Client: The target is a BON domain-containing protein from an unclassified Rhizobium: MVMPERNFHGLRPQSDLETPNGASLETRVANALAKDGSLDASNIVVIDVNGQITLRGAVSSKAEARRATEVAGSIDGVSSIVNDLEIVAGNG

The starting nanobody, numbered sequentially along its chain, is: EVQLVESGGGLVQPGGSLRLSCAASGFTIDDKTIAWFRQAPGKEREGVSGIDTDIGLPYYADSVKGRFTISSDNAKNTVYLQMNSLRPEDTAVYYCARAKRTIYLNLSASYFDYWGKGTLVTVSS

The two are predicted to dock like this:
């Protein structure tokens, strides 16, 4: 269940752990990426269109891009993932 | 022009192995998803395995996990499907296909914009 297609509006987590039914798919994926200790998600933008998640922005390595894709794919409601991440080593 | 040319099909006994190749031309595979699909007579085309050639992330249909291995050689612009422990139900025409960008999880044929002509694999005693 999701609101009409929107970027990160009007949702409030109820705790440090996000509840699936209280947040958009974009928000649930973004939070999962932010919680993953093996990657820095601060420069990743998550876009949902009907269950197709696009990951856009930058990560510092191919390993981080792979991990972000795996994490996004583990979230209920994601049907496919488009990996549009740029690898920007060190200072990007 | 974009082309995908499959090779390596043939007749093999149950339990045997084949290695399929998908040679790409007209584009480089290094930022694409390349996938194998198959179609048995009278059945719909189904996704078998795919690989994000940039980050090296493979995908396998449940029916082939543990038996098939996908890999890429970006220098040769070629993707391979090693098929082991073949069964009669693996008999099909195998197609190589390209998506414009990297796609993971769902090998729906609708995501793929270029297709090879296919190579026949027959598993029979």
């Amino acid at each position: 269940m999701v609101m009409p297609e929107r970027n990160f509006h009007g949702l409030r987590p109820q705790s440090d752990l996000e509840t699936p039914n209280g947040a958009s798919l974009e928000t649930r994926v973004a939070n999962a990426l932010a919680k993953d200790g093996s990657l820095d998600a601060s420069n990743i933008v998550v876009i949902d269109v009907n269950g197709q998640i696009t990951l856009r922005g930058a990560v510092s390595s191919k390993a981080e891009a792979r991990r972000a894709t795996e994490v996004a794919g583990s979230i209920d409601g994601v049907s496919s993932i488009v990996n549009d991440l740029e690898i920007v080593a060190g200072n990007g | 022009e974009v082309q995908l040319v499959e090779s390596g099909g043939g007749l093999v006994q149950p339990g045997g192995s084949l290695r399929l190749s998908c040679a790409a031309s007209g584009f480089t595979i290094d930022d694409k998803t390349i996938a194998w699909f198959r179609q048995a007579p009278g059945k719909e085309r189904e996704g078998v395995s795919g690989i994000d050639t940039d980050i090296g992330l493979p995908y396998y249909a449940d029916s082939v996990k543990g038996r098939f291995t996908i890999s890429s050689d970006n220098a040769k612009n070629t993707v391979y499907l090693q098929m082991n422990s073949l069964r009669p139900e693996d008999t099909a025409v195998y197609y190589c296909a390209r998506a414009k960008r990297t796609i993971y999880l769902n090998l729906s044929a609708s995501y793929f914009d270029y297709w090879g002509k296919g190579t026949l694999v027959t598993v029979s005693s």

Consultant: All structures and binding effects here are predictions, so they may be mistaken.

Client: How does Y111E, in the binder's CDR3, alter recognition of the target?

Consultant: Predicted recognition improves greatly, and this mutant becomes the current lead. The starting design has no reliable pose, whereas this one settles on the target. The glutamate itself only grazes the target's Q52, so its contacts don't explain so large a gain.

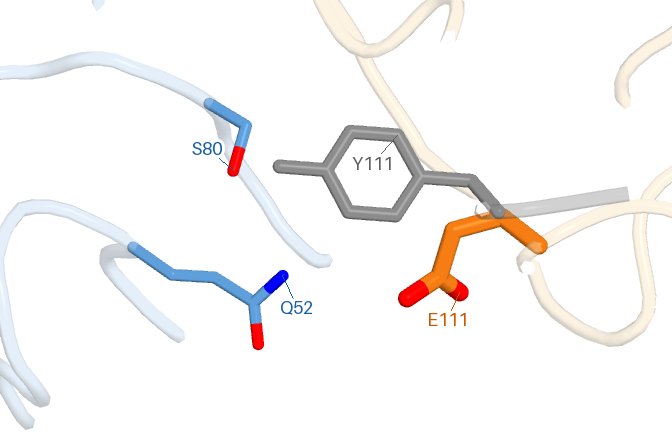
Y111E beside the target's Q52 and S80, with the old side chain gray, the new one orange and target residues blue. Each close-up shows one of several predicted models, with close polar atoms joined by dashes; the description keeps to bonds found in a majority of the models.

Client: Which binds more tightly, the CDR3 mutant S108G or the current lead?

Consultant: Neither; they look equivalent in the predictions, so S108 stays. Neither serine nor glycine makes lasting contact with the target, which probably makes the side chain dispensable.

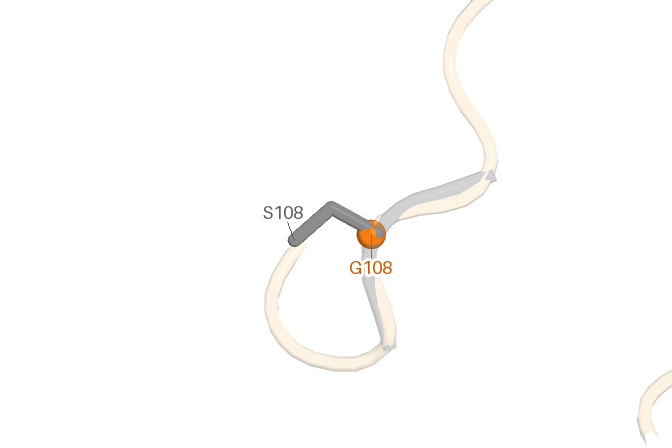
S108G, with no target residue near enough to be drawn.

Client: Would you expect I55Y, in CDR2, to improve, impair or maintain binding?

Consultant: It likely impairs binding severely. The binder's I55 rests against A65, R66 and T69 on the target's helix. Tyrosine keeps A65 and R66, reaches K62 and N83, and makes a hydrogen bond to N83 and a backbone one to R66, but it loses T69. The added contacts don't compensate, perhaps because a compact, branched side chain fits this helix better than a long ring.

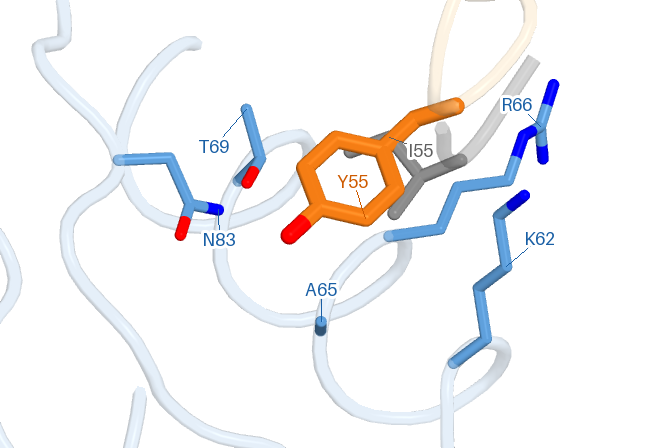
I55Y among the target's K62, A65, R66, T69 and N83.

Client: What do L57Y in CDR2 and N106G in CDR3 together do to recognition?

Consultant: Predicted recognition worsens sharply. In the current lead, L57 lies against the target's R66, T69 and E70, and N106 against its S80. The mutant has no dependable pose. Tyrosine may be too bulky, or glycine may remove a contact and loosen the loop, but the two effects can't be separated.

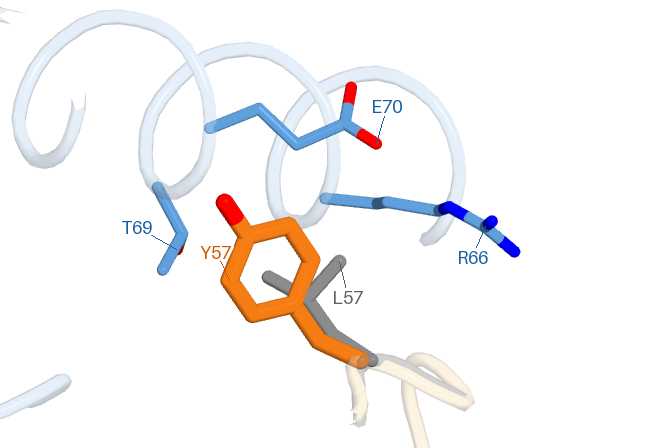
L57Y laid onto the earlier design's pose, beside the target's R66, T69 and E70.

Client: Compare T102S, in CDR3, with the current lead. Which holds the target better?

Consultant: The current lead, by a wide predicted margin. The binder's T102 forms a backbone-to-backbone hydrogen bond with N83 on a target strand and also packs against that residue. Serine keeps the bond but loses the packing, which suggests that threonine's methyl group provides useful surface.

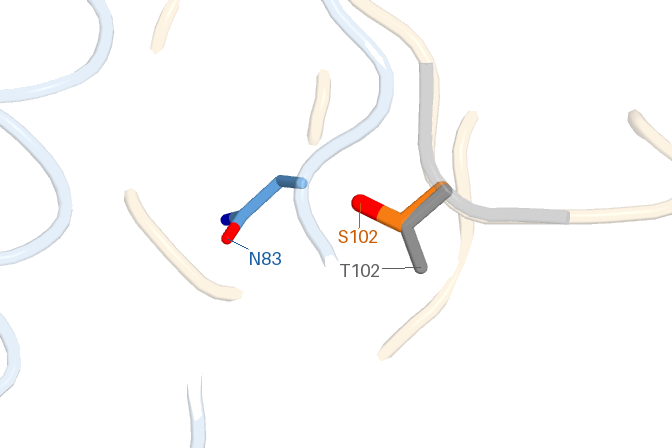
T102S next to the target's N83.

Client: What is your estimate for T102V?

Consultant: It likely improves binding, and becomes the current lead, with E111 retained. Valine keeps both the backbone bond and the packing with the target's N83, and the binder's D52 gains a hydrogen bond to N83 too. Valine resembles threonine with a methyl replacing the hydroxyl, so the position seems to need packing surface more than that polar group.

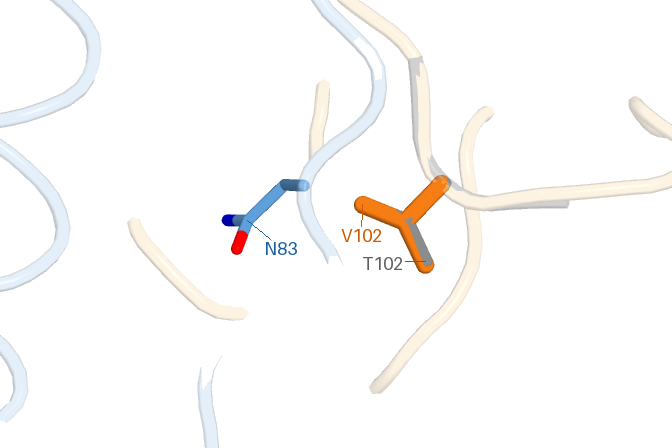
T102V next to the target's N83.

Client: How does recognition respond to L57I in CDR2 with Y104H in CDR3?

Consultant: It is predicted to worsen greatly. Isoleucine meets the target's T69 and E70 as leucine does. Histidine keeps tyrosine's packing on T69 and I81 and its backbone bond with I81, while the binder's I103 gains packing on V82. These contacts don't account for the drop. Different branching at 57 or a smaller, more polar ring at 104 could fit less well, but neither can be singled out.

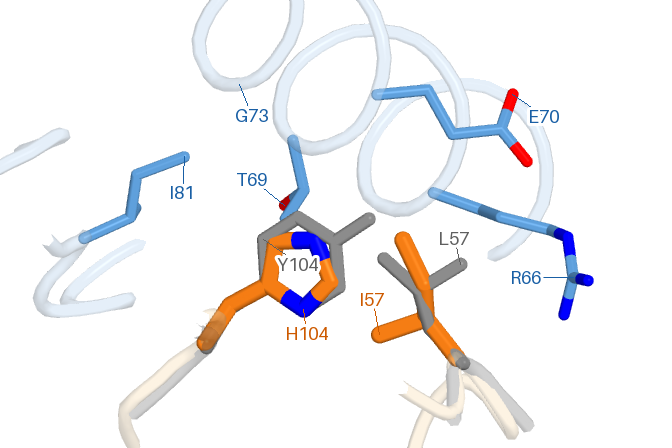
Y104H and L57I with the target's R66, T69, E70, G73 and I81.

Client: Which is the tighter binder, L57K or the current lead?

Consultant: The current lead is predicted to be far tighter. Leucine covers the target's T69 and E70, while the lysine mutant finds no convincing pose. Lysine might seem a partner for E70, but the target's R66 and R67 are nearby. Along with the earlier changes here, this suggests a preference for leucine's shape and lack of charge.

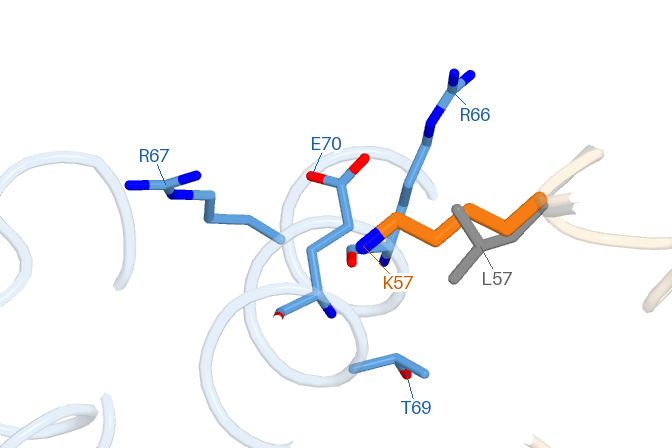
L57K laid onto the earlier design's pose, near the target's R66, R67, T69 and E70.

Client: Does I103F, in CDR3, help, harm or preserve binding?

Consultant: It likely harms it badly. Isoleucine only brushes the target's I81 and V82, and phenylalanine makes no stable contact. The pose shifts, and the binder loses D52's hydrogen bond to N83, V102's backbone bond with N83 and R101's packing on V82. The ring may not fit while CDR3 lies along the strand.

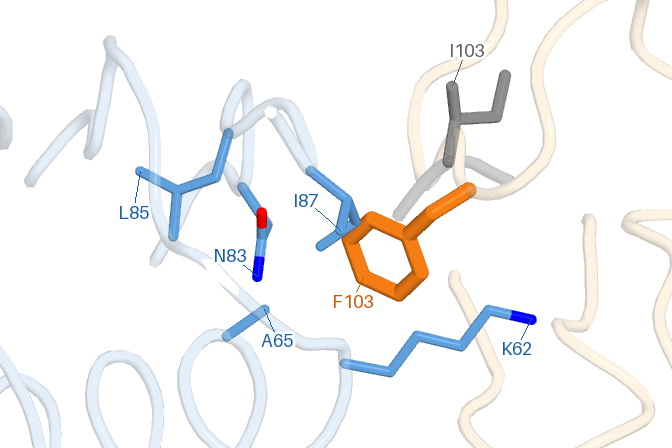
I103F, with the old binder laid onto the new pose, near the target's K62, A65, N83, L85 and I87.

Client: How does V102H affect recognition?

Consultant: Predicted recognition is essentially unchanged, so valine stays. Histidine preserves the backbone bond and packing with the target's N83, although the binder's D52 loses its hydrogen bond there. Position 102 apparently accepts a larger, more polar side chain that still lies against N83.

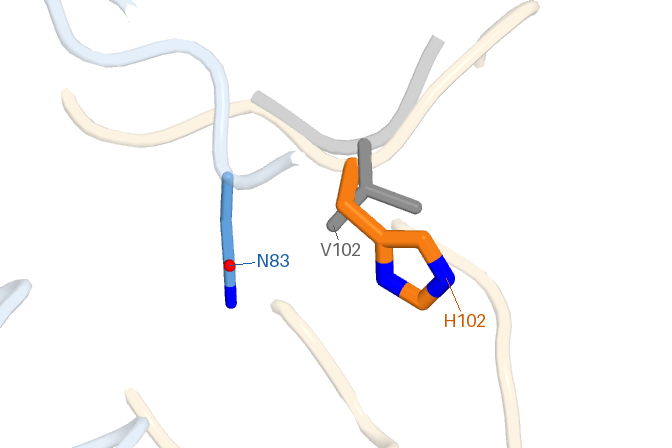
V102H next to the target's N83.

Client: Between the CDR3 mutant R101W and the current lead, which binds more tightly?

Consultant: The current lead, with a large predicted advantage. The binder's R101 lies against the target's V82, and with tryptophan no trustworthy pose emerges. Arginine's flexible chain can cover valine while leaving its charged tip exposed, which a rigid double ring may be unable to mimic.

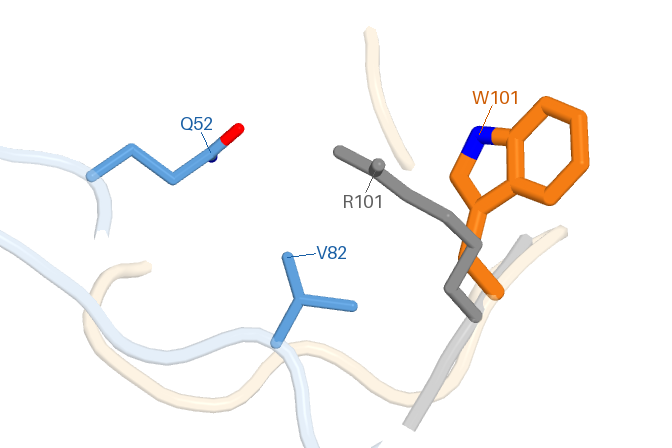
R101W laid onto the earlier design's pose, beside the target's Q52 and V82.

Client: What would you expect from I55M?

Consultant: It likely impairs binding. Methionine keeps isoleucine's contacts with the target's A65 and R66 but loses T69. The binder also loses D52's hydrogen bond and V102's packing at N83. Tyrosine gave up T69 as well, so isoleucine's branch may be what reaches that part of the helix.

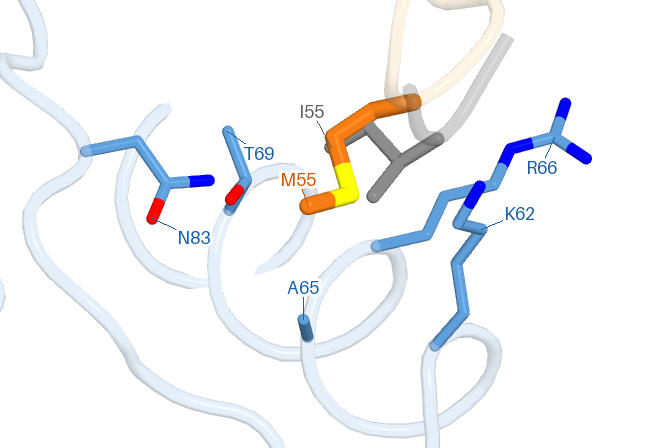
I55M among the target's K62, A65, R66, T69 and N83.

Client: What happens to recognition with L105E, in CDR3?

Consultant: It worsens greatly in the prediction. The binder's L105 sits against G73 on the target's helix, and the glutamate mutant has no well-defined pose. Glycine offers no side chain to pair with a charge, so covering it with a carboxylate probably costs hydration for little return.

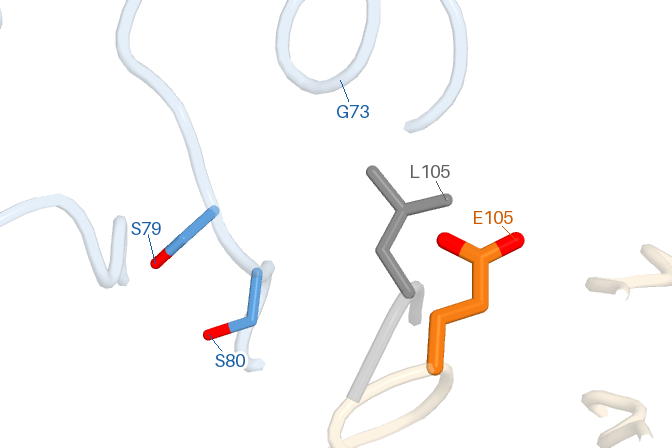
L105E laid onto the earlier design's pose, near the target's G73, S79 and S80.

Client: And L105M against the current lead: which is tighter?

Consultant: Neither; their predicted binding is about equal, and leucine stays. Methionine keeps the contact with the target's G73 and extends to S79 in the following loop. Set beside glutamate, this suggests that nonpolar character matters more here than exact shape.

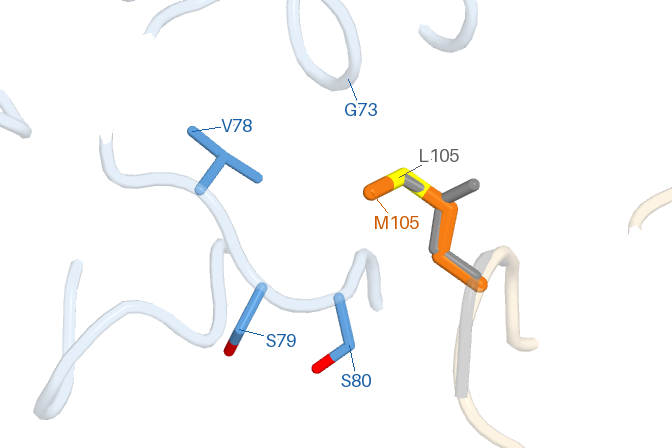
L105M with the target's G73, V78, S79 and S80.

Client: Would I103L improve, impair or maintain binding?

Consultant: It likely maintains it, so I103 stays. Leucine, like isoleucine, just skims the target's I81 and V82. The position appears to tolerate different branching at the same size, though not phenylalanine's ring.

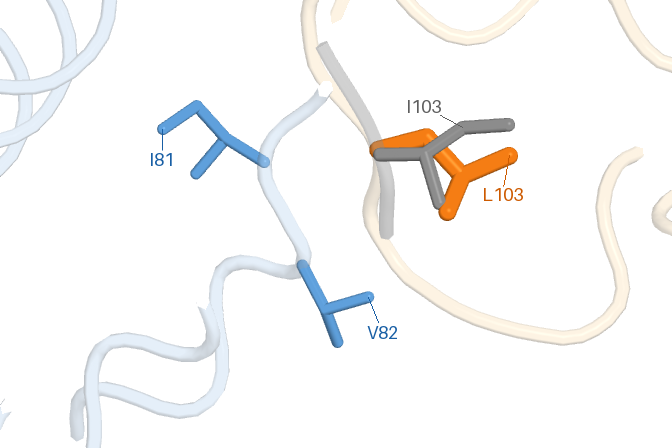
I103L beside the target's I81 and V82.

Client: How do D54S in CDR2 and V102L in CDR3 together alter recognition?

Consultant: Predicted recognition improves, and both changes enter the current lead. The binder's D54 forms a salt bridge with the target's K62, whereas serine only lightly touches K62 and N83. Leucine retains valine's backbone bond and packing with N83. It may offer more surface, and an exposed salt bridge may be worth little, but neither change can be credited alone.

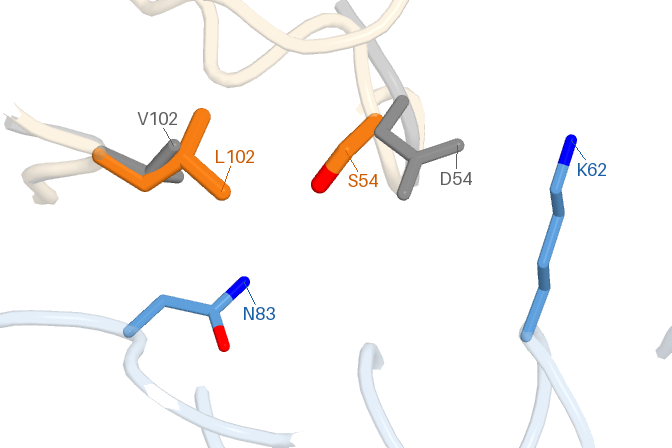
V102L and D54S with the target's K62 and N83.

Client: Which design is best overall?

Consultant: That mutant, which differs from the start by D54S, T102L and Y111E. It has a confident modelled interface and far better predicted binding than the starting design.

Its sequence is: EVQLVESGGGLVQPGGSLRLSCAASGFTIDDKTIAWFRQAPGKEREGVSGIDTSIGLPYYADSVKGRFTISSDNAKNTVYLQMNSLRPEDTAVYYCARAKRLIYLNLSASEFDYWGKGTLVTVSS

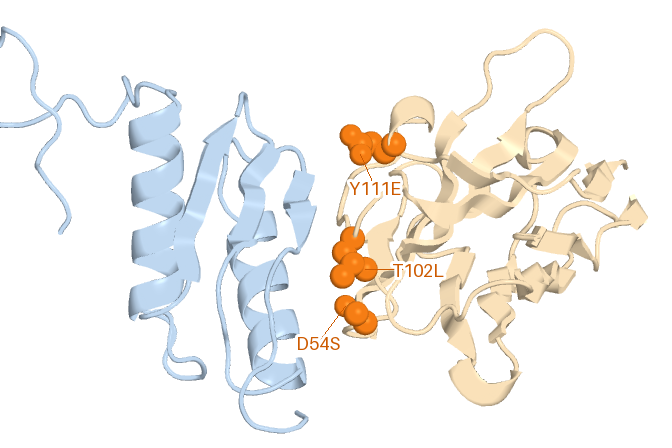
The whole final complex, with the target pale blue, the binder pale orange and side chains that differ from the start as orange spheres.

Client: So what does this target want from a binder?

Consultant: The predictions favor covering its helix and the adjacent strand together. On the helix, the binder's I55 packs against A65, R66 and T69, L57 against R66, T69 and E70, and L105 against G73, while the backbone at 55 and 56 hydrogen-bonds to R66. These sites favor aliphatic side chains: isoleucine at 55, leucine at 57, and leucine or methionine at 105.

Along the strand, the binder's L102 and Y104 pair their backbones with the target's N83 and I81, and Y104 also packs across to T69. Position 102 favors a side chain big enough to rest on N83, with valine or leucine in the best designs. The binder's R101 covers V82 and hydrogen-bonds to Q52, its D52 hydrogen-bonds to N83, and its N106 rests on S80. Isoleucine or leucine suits 103, and glutamate is favored over tyrosine at 111 despite its slight contact.

The predictions argue against aromatic rings at 55, 101 and 103, methionine at 55, serine at 102, lysine at 57 and glutamate at 105. Extra contacts alone are a poor guide if they displace the packing that already fits.